Biochemist: How does this 78-residue minibinder sit on its target, a bacterial RNA pyrophosphohydrolase?

Target: MYRKGVSALIINKNDEFLLVNLESFEDKYFAVPGGGIEQGETLENAAYREVYEELGIAKTSLQFAGQSNIPIKFKFKVIKMNHDSKDYEGSEKYFFGFRFIGADNEIKPKDGEVRAYKWASFVQLKDYLLFDEQLKNTQEKIKEIFTDF

Starting design: NERKRRRRRIMRELEDQFNAAPRNALAGTTTDDDDNVVLSADIDDDLDDDDVDEIFKLLFRLVDFLLFSGMSVSIIVN

Modelled complex:
Amino acid sequence: MYRKGVSALIINKNDEFLLVNLESFEDKYFAVPGGGIEQGETLENAAYREVYEELGIAKTSLQFAGQSNIPIKFKFKVIKMNHDSKDYEGSEKYFFGFRFIGADNEIKPKDGEVRAYKWASFVQLKDYLLFDEQLKNTQEKIKEIFTDF
Amino acid sequence: NERKRRRRRIMRELEDQFNAAPRNALAGTTTDDDDNVVLSADIDDDLDDDDVDEIFKLLFRLVDFLLFSGMSVSIIVN
């Protein structure tokens, strides 16, 4: 069984993408907002929920732009797991695209979880997504969902 | 309370293991080994289900980032 998660590609009117630095990471490591689904939750609702929880952005400030046709799948190497309800063999990440139609001052990084956020243009992504596979996967999903890249 | 202090310690230890990953693997140069990053936790029977859920949420957040970034990850939960 694969653990389902979502990632939200959020673009603003300046063609910039929203990136977050989580408190769990070192200051220089950014990622696209997202997280695991909850029981009984649709993938799209999980995307709206994670964006709200991490950044305070209301669903009404997001305009749905598209969903990727293909999740990105990863297989874990589980050596030992003493908890049957958490025994996943891998994860699969579904990408959603949104246009941010709110005001920047609405963005409230969640205290204790999100240290900072950045708006980065497509060309600037390499300055924040520092791993080659991270950058490549993100750029491919942007191109799939948003036609002008 | 004592239980919340234990949960926080386990979560901090996971974060420390995550942040101690080799810089060359994080920079995307080469991965030489199946066990490039190992994340392990000892979950005490005294922790309630909410604490366990919080620990696993963190664990999978870290695992997902490493895998999405091109690294290999091994998981050990006792």

Structural biologist: The structures and binding changes here are all computed predictions, not measurements. The binder's second helix lays Phe60, Phe65, Leu67 and Phe68 against largely aromatic target surfaces, while its Arg61 and Asp64 form salt bridges. The first helix meets the target loop around Phe25, and the second strand pairs with the target's backbone from Lys77 to Asn82.

Biochemist: Do aspartate 53 to glutamate and phenylalanine 65 to isoleucine strengthen the binder's hold?

Structural biologist: No, predicted binding gets much weaker. In the second helix, position 53 has no steady contact either way. Phe65 touches target Phe25, Tyr29, Ala31 and Phe131, whereas isoleucine keeps only Phe25. The ring's lost breadth probably matters, though neither mutation is isolated.

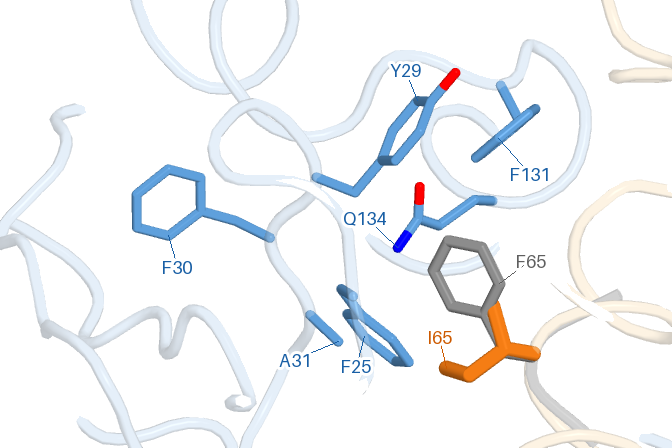
Phenylalanine 65 to isoleucine near target Phe25, Tyr29 and Phe131, with the old side chain gray, the new one orange and target residues blue. These views use one predicted model apiece and draw its polar contacts as dashes; the text goes by what most predictions agree on, which may be fewer bonds.

Biochemist: Is the variant with leucine 58 to alanine and phenylalanine 68 to alanine an upgrade or a downgrade?

Structural biologist: Essentially a lateral move in the predictions, so the start remains the working design. Leu58 only grazes the target. Ala68 gives up the pocket around target Ile72, Phe74 and Phe95 but gains a backbone hydrogen bond to target Gln134, which may compensate.

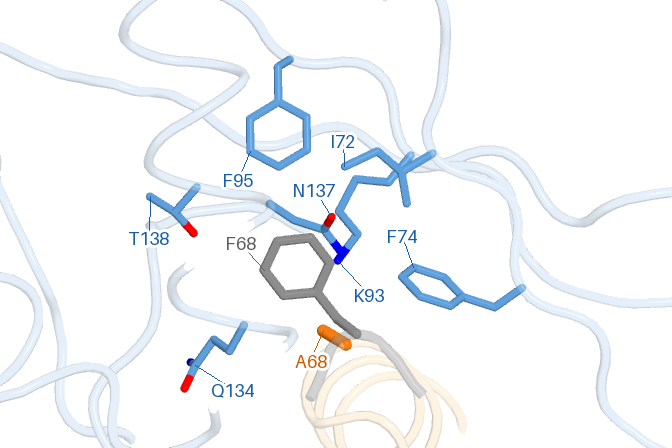
Phenylalanine 68 to alanine near target Ile72, Phe74, Phe95 and Gln134.

Biochemist: Are phenylalanine 18 to valine and phenylalanine 60 to glutamate likely to make the binder stickier?

Structural biologist: No, it is predicted to be far less sticky. Phe18, in the first helix, rests on target Phe25, and Phe60 on target Arg3 and Phe76. The variant cannot be placed reliably, so a penalty for putting charge beside Phe76 is only a guess.

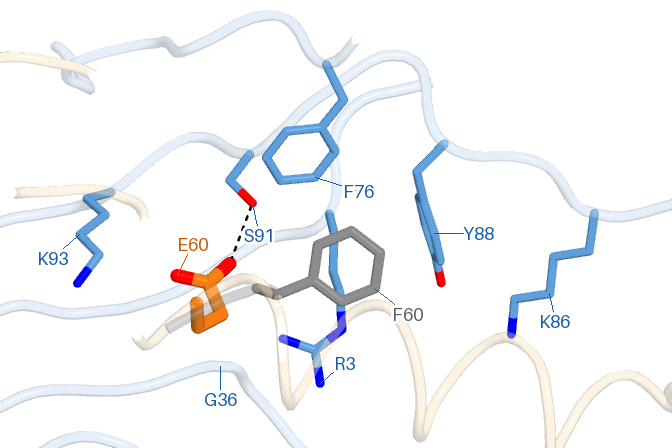
Phenylalanine 60 to glutamate near target Arg3, Phe76 and Tyr88.

Biochemist: With valine 73 to tyrosine, would the complex be more or less stable?

Structural biologist: Much less stable, as modelled. Val73, in the second strand, makes a backbone hydrogen bond with target Lys77. A bulky ring might disturb that pairing, but no dependable bound arrangement emerges to show how.

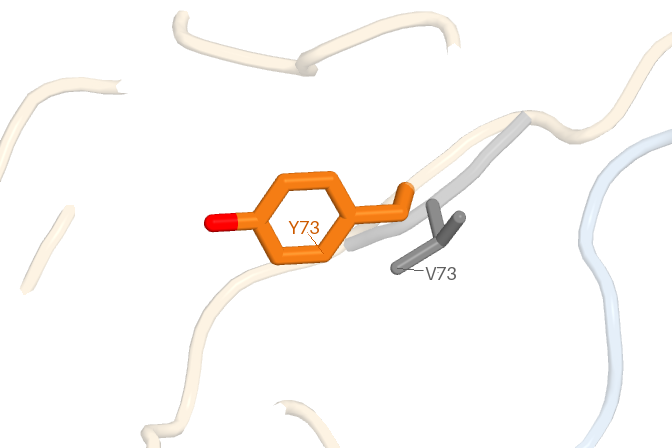
Valine 73 to tyrosine, with no target residue close enough to draw.

Biochemist: Verdict on leucine 67 to tyrosine with glycine 70 to arginine?

Structural biologist: Strongly detrimental to predicted binding. Arg70, in the loop after the second helix, gains a salt bridge to target Glu133. However, Tyr67 loses leucine's contact with target Phe76, and binder Phe68 slips off target Phe74 and Phe95. The new charge pair apparently cannot offset disrupted packing.

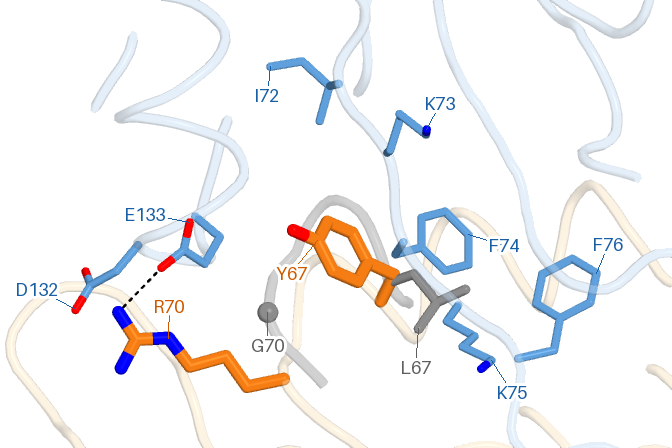
Leucine 67 to tyrosine and glycine 70 to arginine near target Phe74, Phe76 and Glu133.

Biochemist: Does the variant with leucine 26 to alanine and phenylalanine 68 to methionine hold on more tightly?

Structural biologist: Yes, its predicted grip tightens, and it becomes the working design. Ala26, in the first helix, lets go of target Tyr29 and Phe131. Met68 keeps most of the ring's pocket contacts, and its backbone now hydrogen-bonds to target Gln134 and Asn137. A flexible side chain may let the helix settle better, though either mutation could contribute.

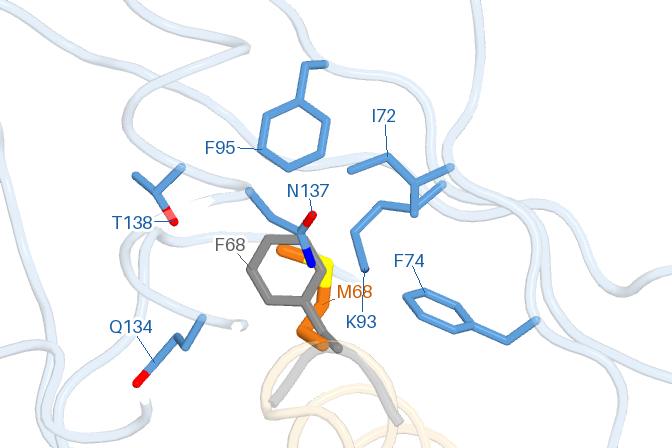
Phenylalanine 68 to methionine near target Phe74, Phe95, Gln134 and Asn137.

Biochemist: Do proline 22 to leucine and leucine 62 to isoleucine strengthen binding?

Structural biologist: Yes, predicted binding strengthens, and both carry forward. Pro22 has no steady contact, whereas the binder's new Leu22 reaches target Tyr29 and Phe131. Ile62 eases away from target Phe25. Covering those rings and removing a proline from the first helix are plausible benefits, but the mutations are not separated.

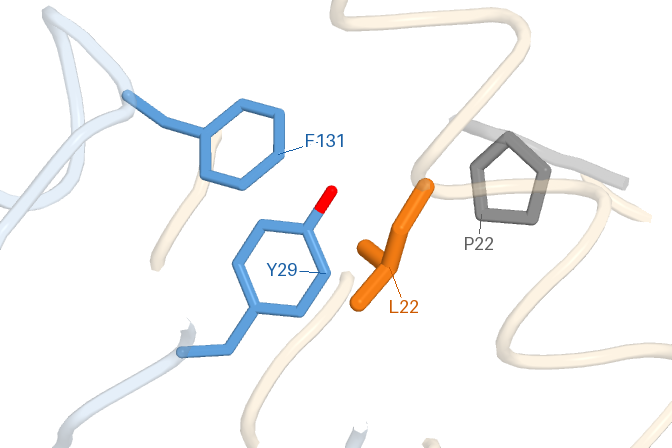
Proline 22 to leucine near target Tyr29 and Phe131.

Biochemist: Should aspartate 42 to glutamate count as a step up or down from the working design?

Structural biologist: Neither; it is a predicted sideways move and is not kept. This first-strand position makes no lasting target contact with either acid.

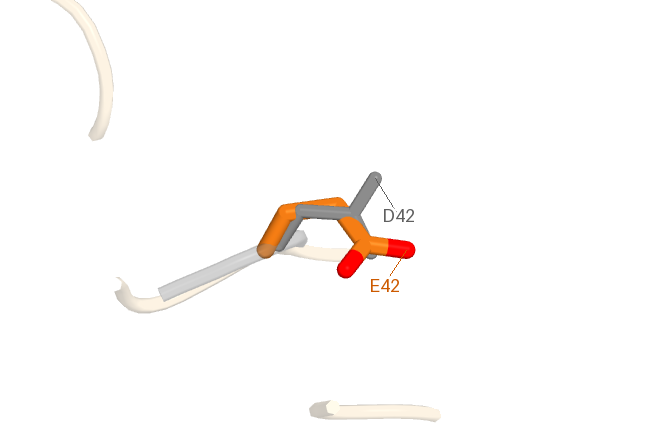
Aspartate 42 to glutamate, with no target residue close enough to draw.

Biochemist: Would phenylalanine 18 to aspartate and phenylalanine 60 to isoleucine make it stickier?

Structural biologist: No, expected binding is about unchanged, and neither stays. Asp18 still touches target Phe25. Ile60 retains target Arg3 but loses Phe76, Met81 and Tyr88. Meanwhile binder Asn19 and Leu22 close onto target Phe25, perhaps balancing that loss.

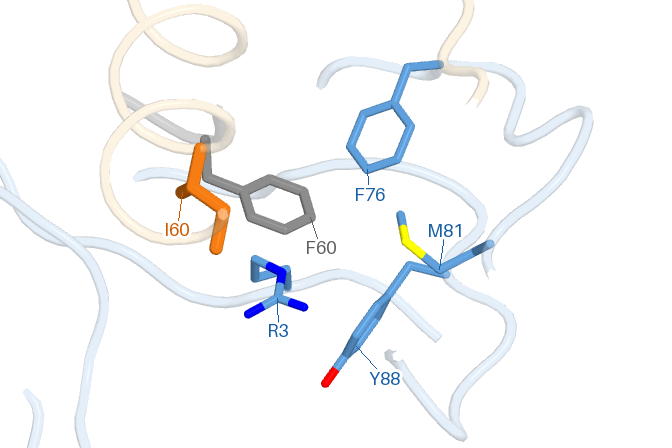
Phenylalanine 60 to isoleucine near target Arg3, Phe76, Met81 and Tyr88.

Biochemist: If phenylalanine 18 to alanine went in alone, would the complex be more or less stable?

Structural biologist: More stable, by prediction, so it joins the working design. Ala18 hardly reaches target Phe25, but binder Asn19 and Leu22 now lie against that ring, and binder Ala25 meets target Phe131. Removing bulk seems to let the first helix seat better.

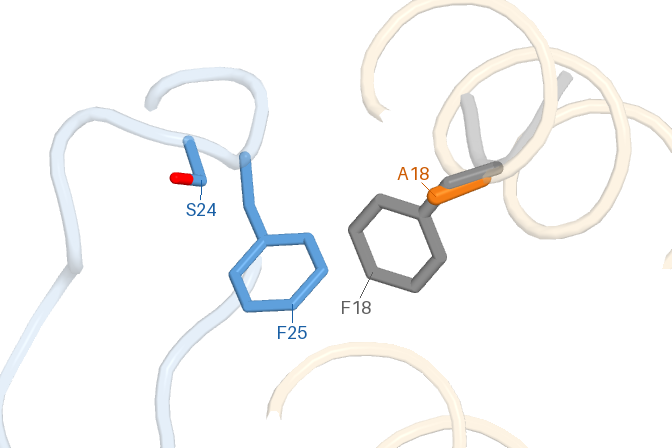
Phenylalanine 18 to alanine near target Ser24 and Phe25.

Biochemist: Verdict on phenylalanine 60 to tyrosine?

Structural biologist: Neutral in the predictions, so phenylalanine stays. Tyrosine keeps target Arg3, Phe76 and Tyr88, loses Met81 and adds a hydrogen bond to the backbone of target Lys86. That bond may merely repay the cost of taking the hydroxyl out of water.

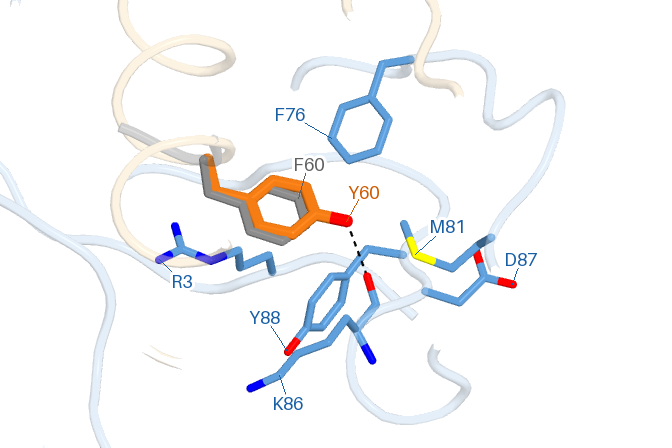
Phenylalanine 60 to tyrosine near target Arg3, Phe76, Lys86 and Tyr88.

Biochemist: Does the variant with leucine 22 to glycine and isoleucine 43 to serine hold more tightly?

Structural biologist: Seemingly not; its modelled grip loosens greatly. Gly22 trades packing against target Phe25, Tyr29 and Phe131 for a backbone hydrogen bond to Tyr29. Ser43, in the first strand, loses target His83. New polar contacts around target Asn82 and His83 apparently cannot replace the nonpolar ones, and glycine may also destabilize the helix.

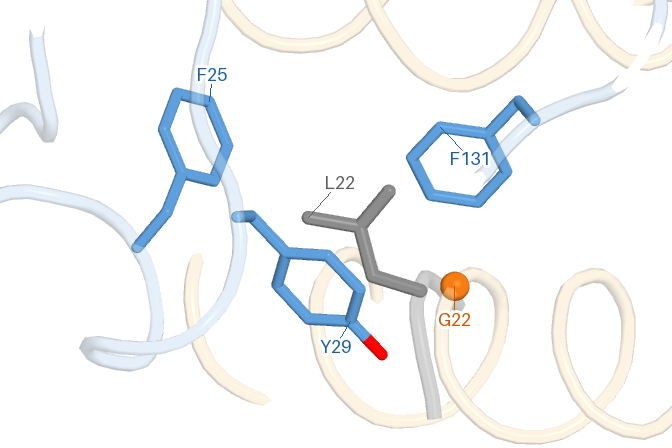
Leucine 22 to glycine near target Phe25, Tyr29 and Phe131.

Biochemist: Are leucine 22 to valine and valine 73 to phenylalanine likely to make it stickier?

Structural biologist: No, far less sticky, by prediction. Val22 touches the same target rings as leucine, while Phe73 leans on target Phe76 and loses the backbone bond to Lys77. Given the earlier tyrosine result, I suspect the ring at 73.

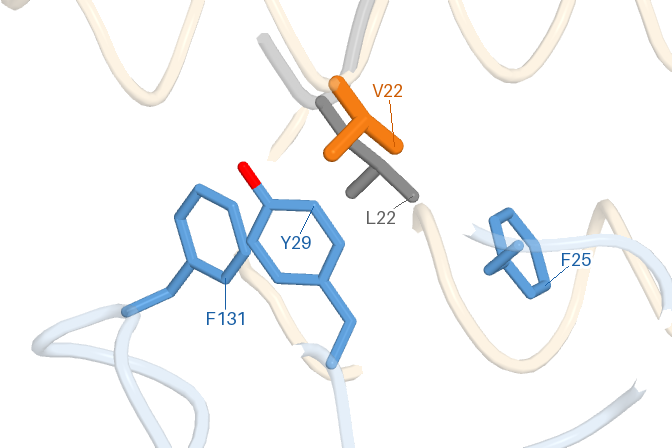
Leucine 22 to valine near target Phe25, Tyr29 and Phe131.

Biochemist: Would phenylalanine 60 to glutamine leave the complex more or less stable?

Structural biologist: About equally stable as computed, and it is not adopted. Glutamine loses target Phe76, Met81 and Tyr88 but stays against Arg3 and hydrogen-bonds to it. An aromatic side chain therefore seems optional here.

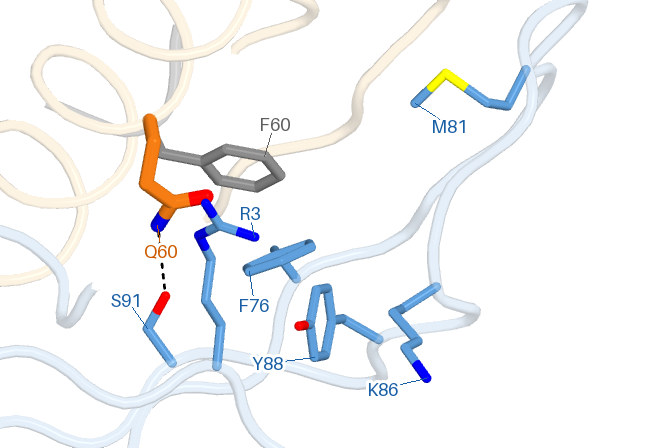
Phenylalanine 60 to glutamine near target Arg3, Phe76, Met81 and Tyr88.

Biochemist: Verdict on phenylalanine 65 to isoleucine with valine 73 to glutamate?

Structural biologist: Strongly detrimental in the predictions. Glu73 preserves the backbone bond to target Lys77, but Ile65 loses target Tyr29 and Phe30, and binder Arg61 loses its salt bridge to target Glu113. Both variants containing Ile65 fare badly, which implicates the missing ring without clearing glutamate.

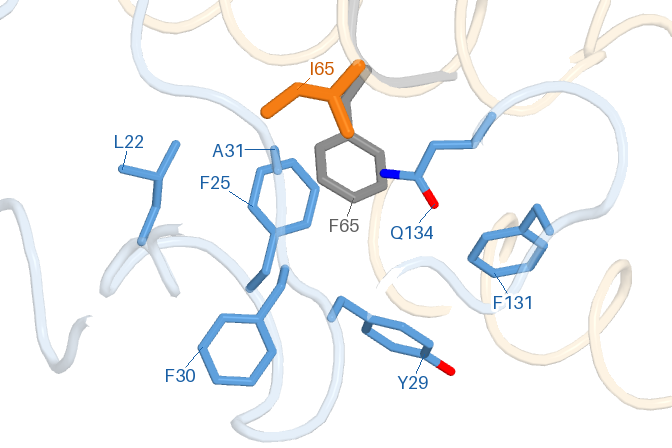
Phenylalanine 65 to isoleucine near target Phe25, Tyr29, Phe30 and Ala31.

Biochemist: Does the methionine 68 to threonine variant hold on more tightly?

Structural biologist: Seemingly not; its predicted grip stays similar, and methionine remains. Threonine loses target Ile72, Phe95 and Asn137 but retains Phe74, Lys93 and the backbone bond to Gln134. As with alanine, filling the whole pocket appears unnecessary.

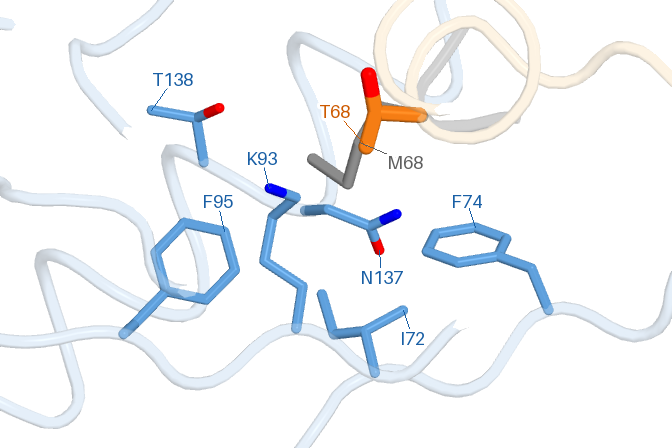
Methionine 68 to threonine near target Ile72, Phe74, Lys93 and Phe95.

Biochemist: Does alanine 26 to methionine strengthen the hold?

Structural biologist: No, predicted binding stays roughly where it is, so alanine stays too. Ala26 only brushes target Tyr29 and Phe131, while methionine settles against both and Leu130. The contacts do not explain why this brings no gain.

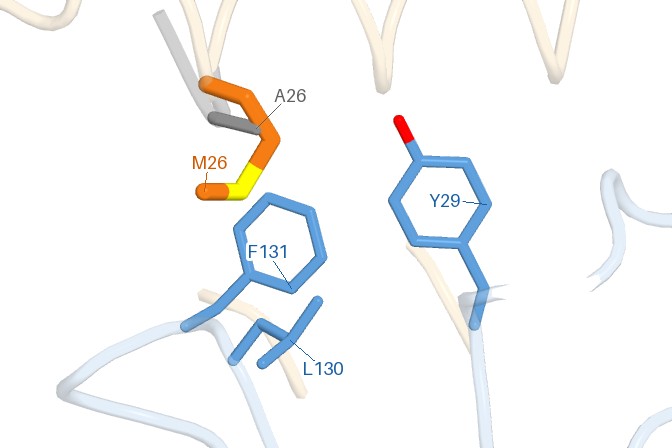
Alanine 26 to methionine near target Tyr29, Leu130 and Phe131.

Biochemist: Which design comes out best overall?

Structural biologist: The one carrying phenylalanine 18 to alanine, proline 22 to leucine, leucine 26 to alanine, leucine 62 to isoleucine and phenylalanine 68 to methionine. It is predicted to bind far better than the start, with a confidently modelled interface.

Final design: NERKRRRRRIMRELEDQANAALRNAAAGTTTDDDDNVVLSADIDDDLDDDDVDEIFKLLFRIVDFLLMSGMSVSIIVN

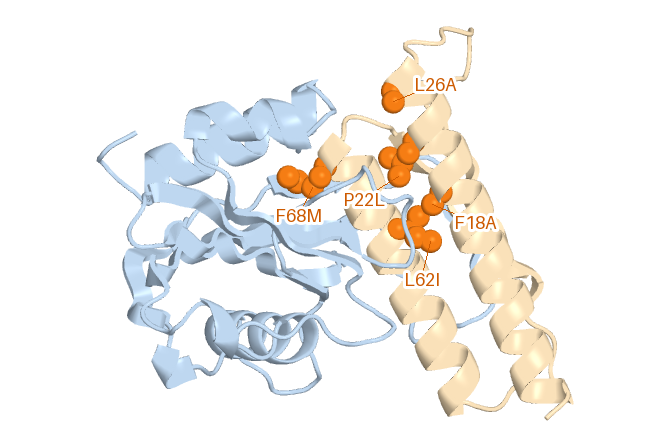
The whole final complex, with the target pale blue, the binder pale orange and side chains that differ from the start as orange spheres.

Biochemist: So what does this target want from a binder?

Structural biologist: The predictions favor nonpolar cover for target Phe25, Tyr29 and Phe131, supplied by binder Leu22 and an aromatic ring at 65, with a small residue at 18 apparently helping the first helix fit. Binder Leu67 covers target Phe74 and Phe76. Methionine suits position 68, although threonine does about as well, and position 60 accepts phenylalanine, tyrosine or glutamine.

Binder Arg61 pairs with target Glu54 and Glu113, and binder Asp64 with target Arg3 and Lys93, though no variant tests those charges. Binder Val73, Ile75 and Val77 supply the backbone pairing along the target's strand.

The predictions argue against an aromatic ring at 73. Less certainly, because the mutations come in pairs, they also disfavor isoleucine at 65, glutamate at 60, glycine at 22 with serine at 43, and tyrosine at 67 with arginine at 70. Overall, they favor well-seated helices and an intact strand pairing over simply adding contacts.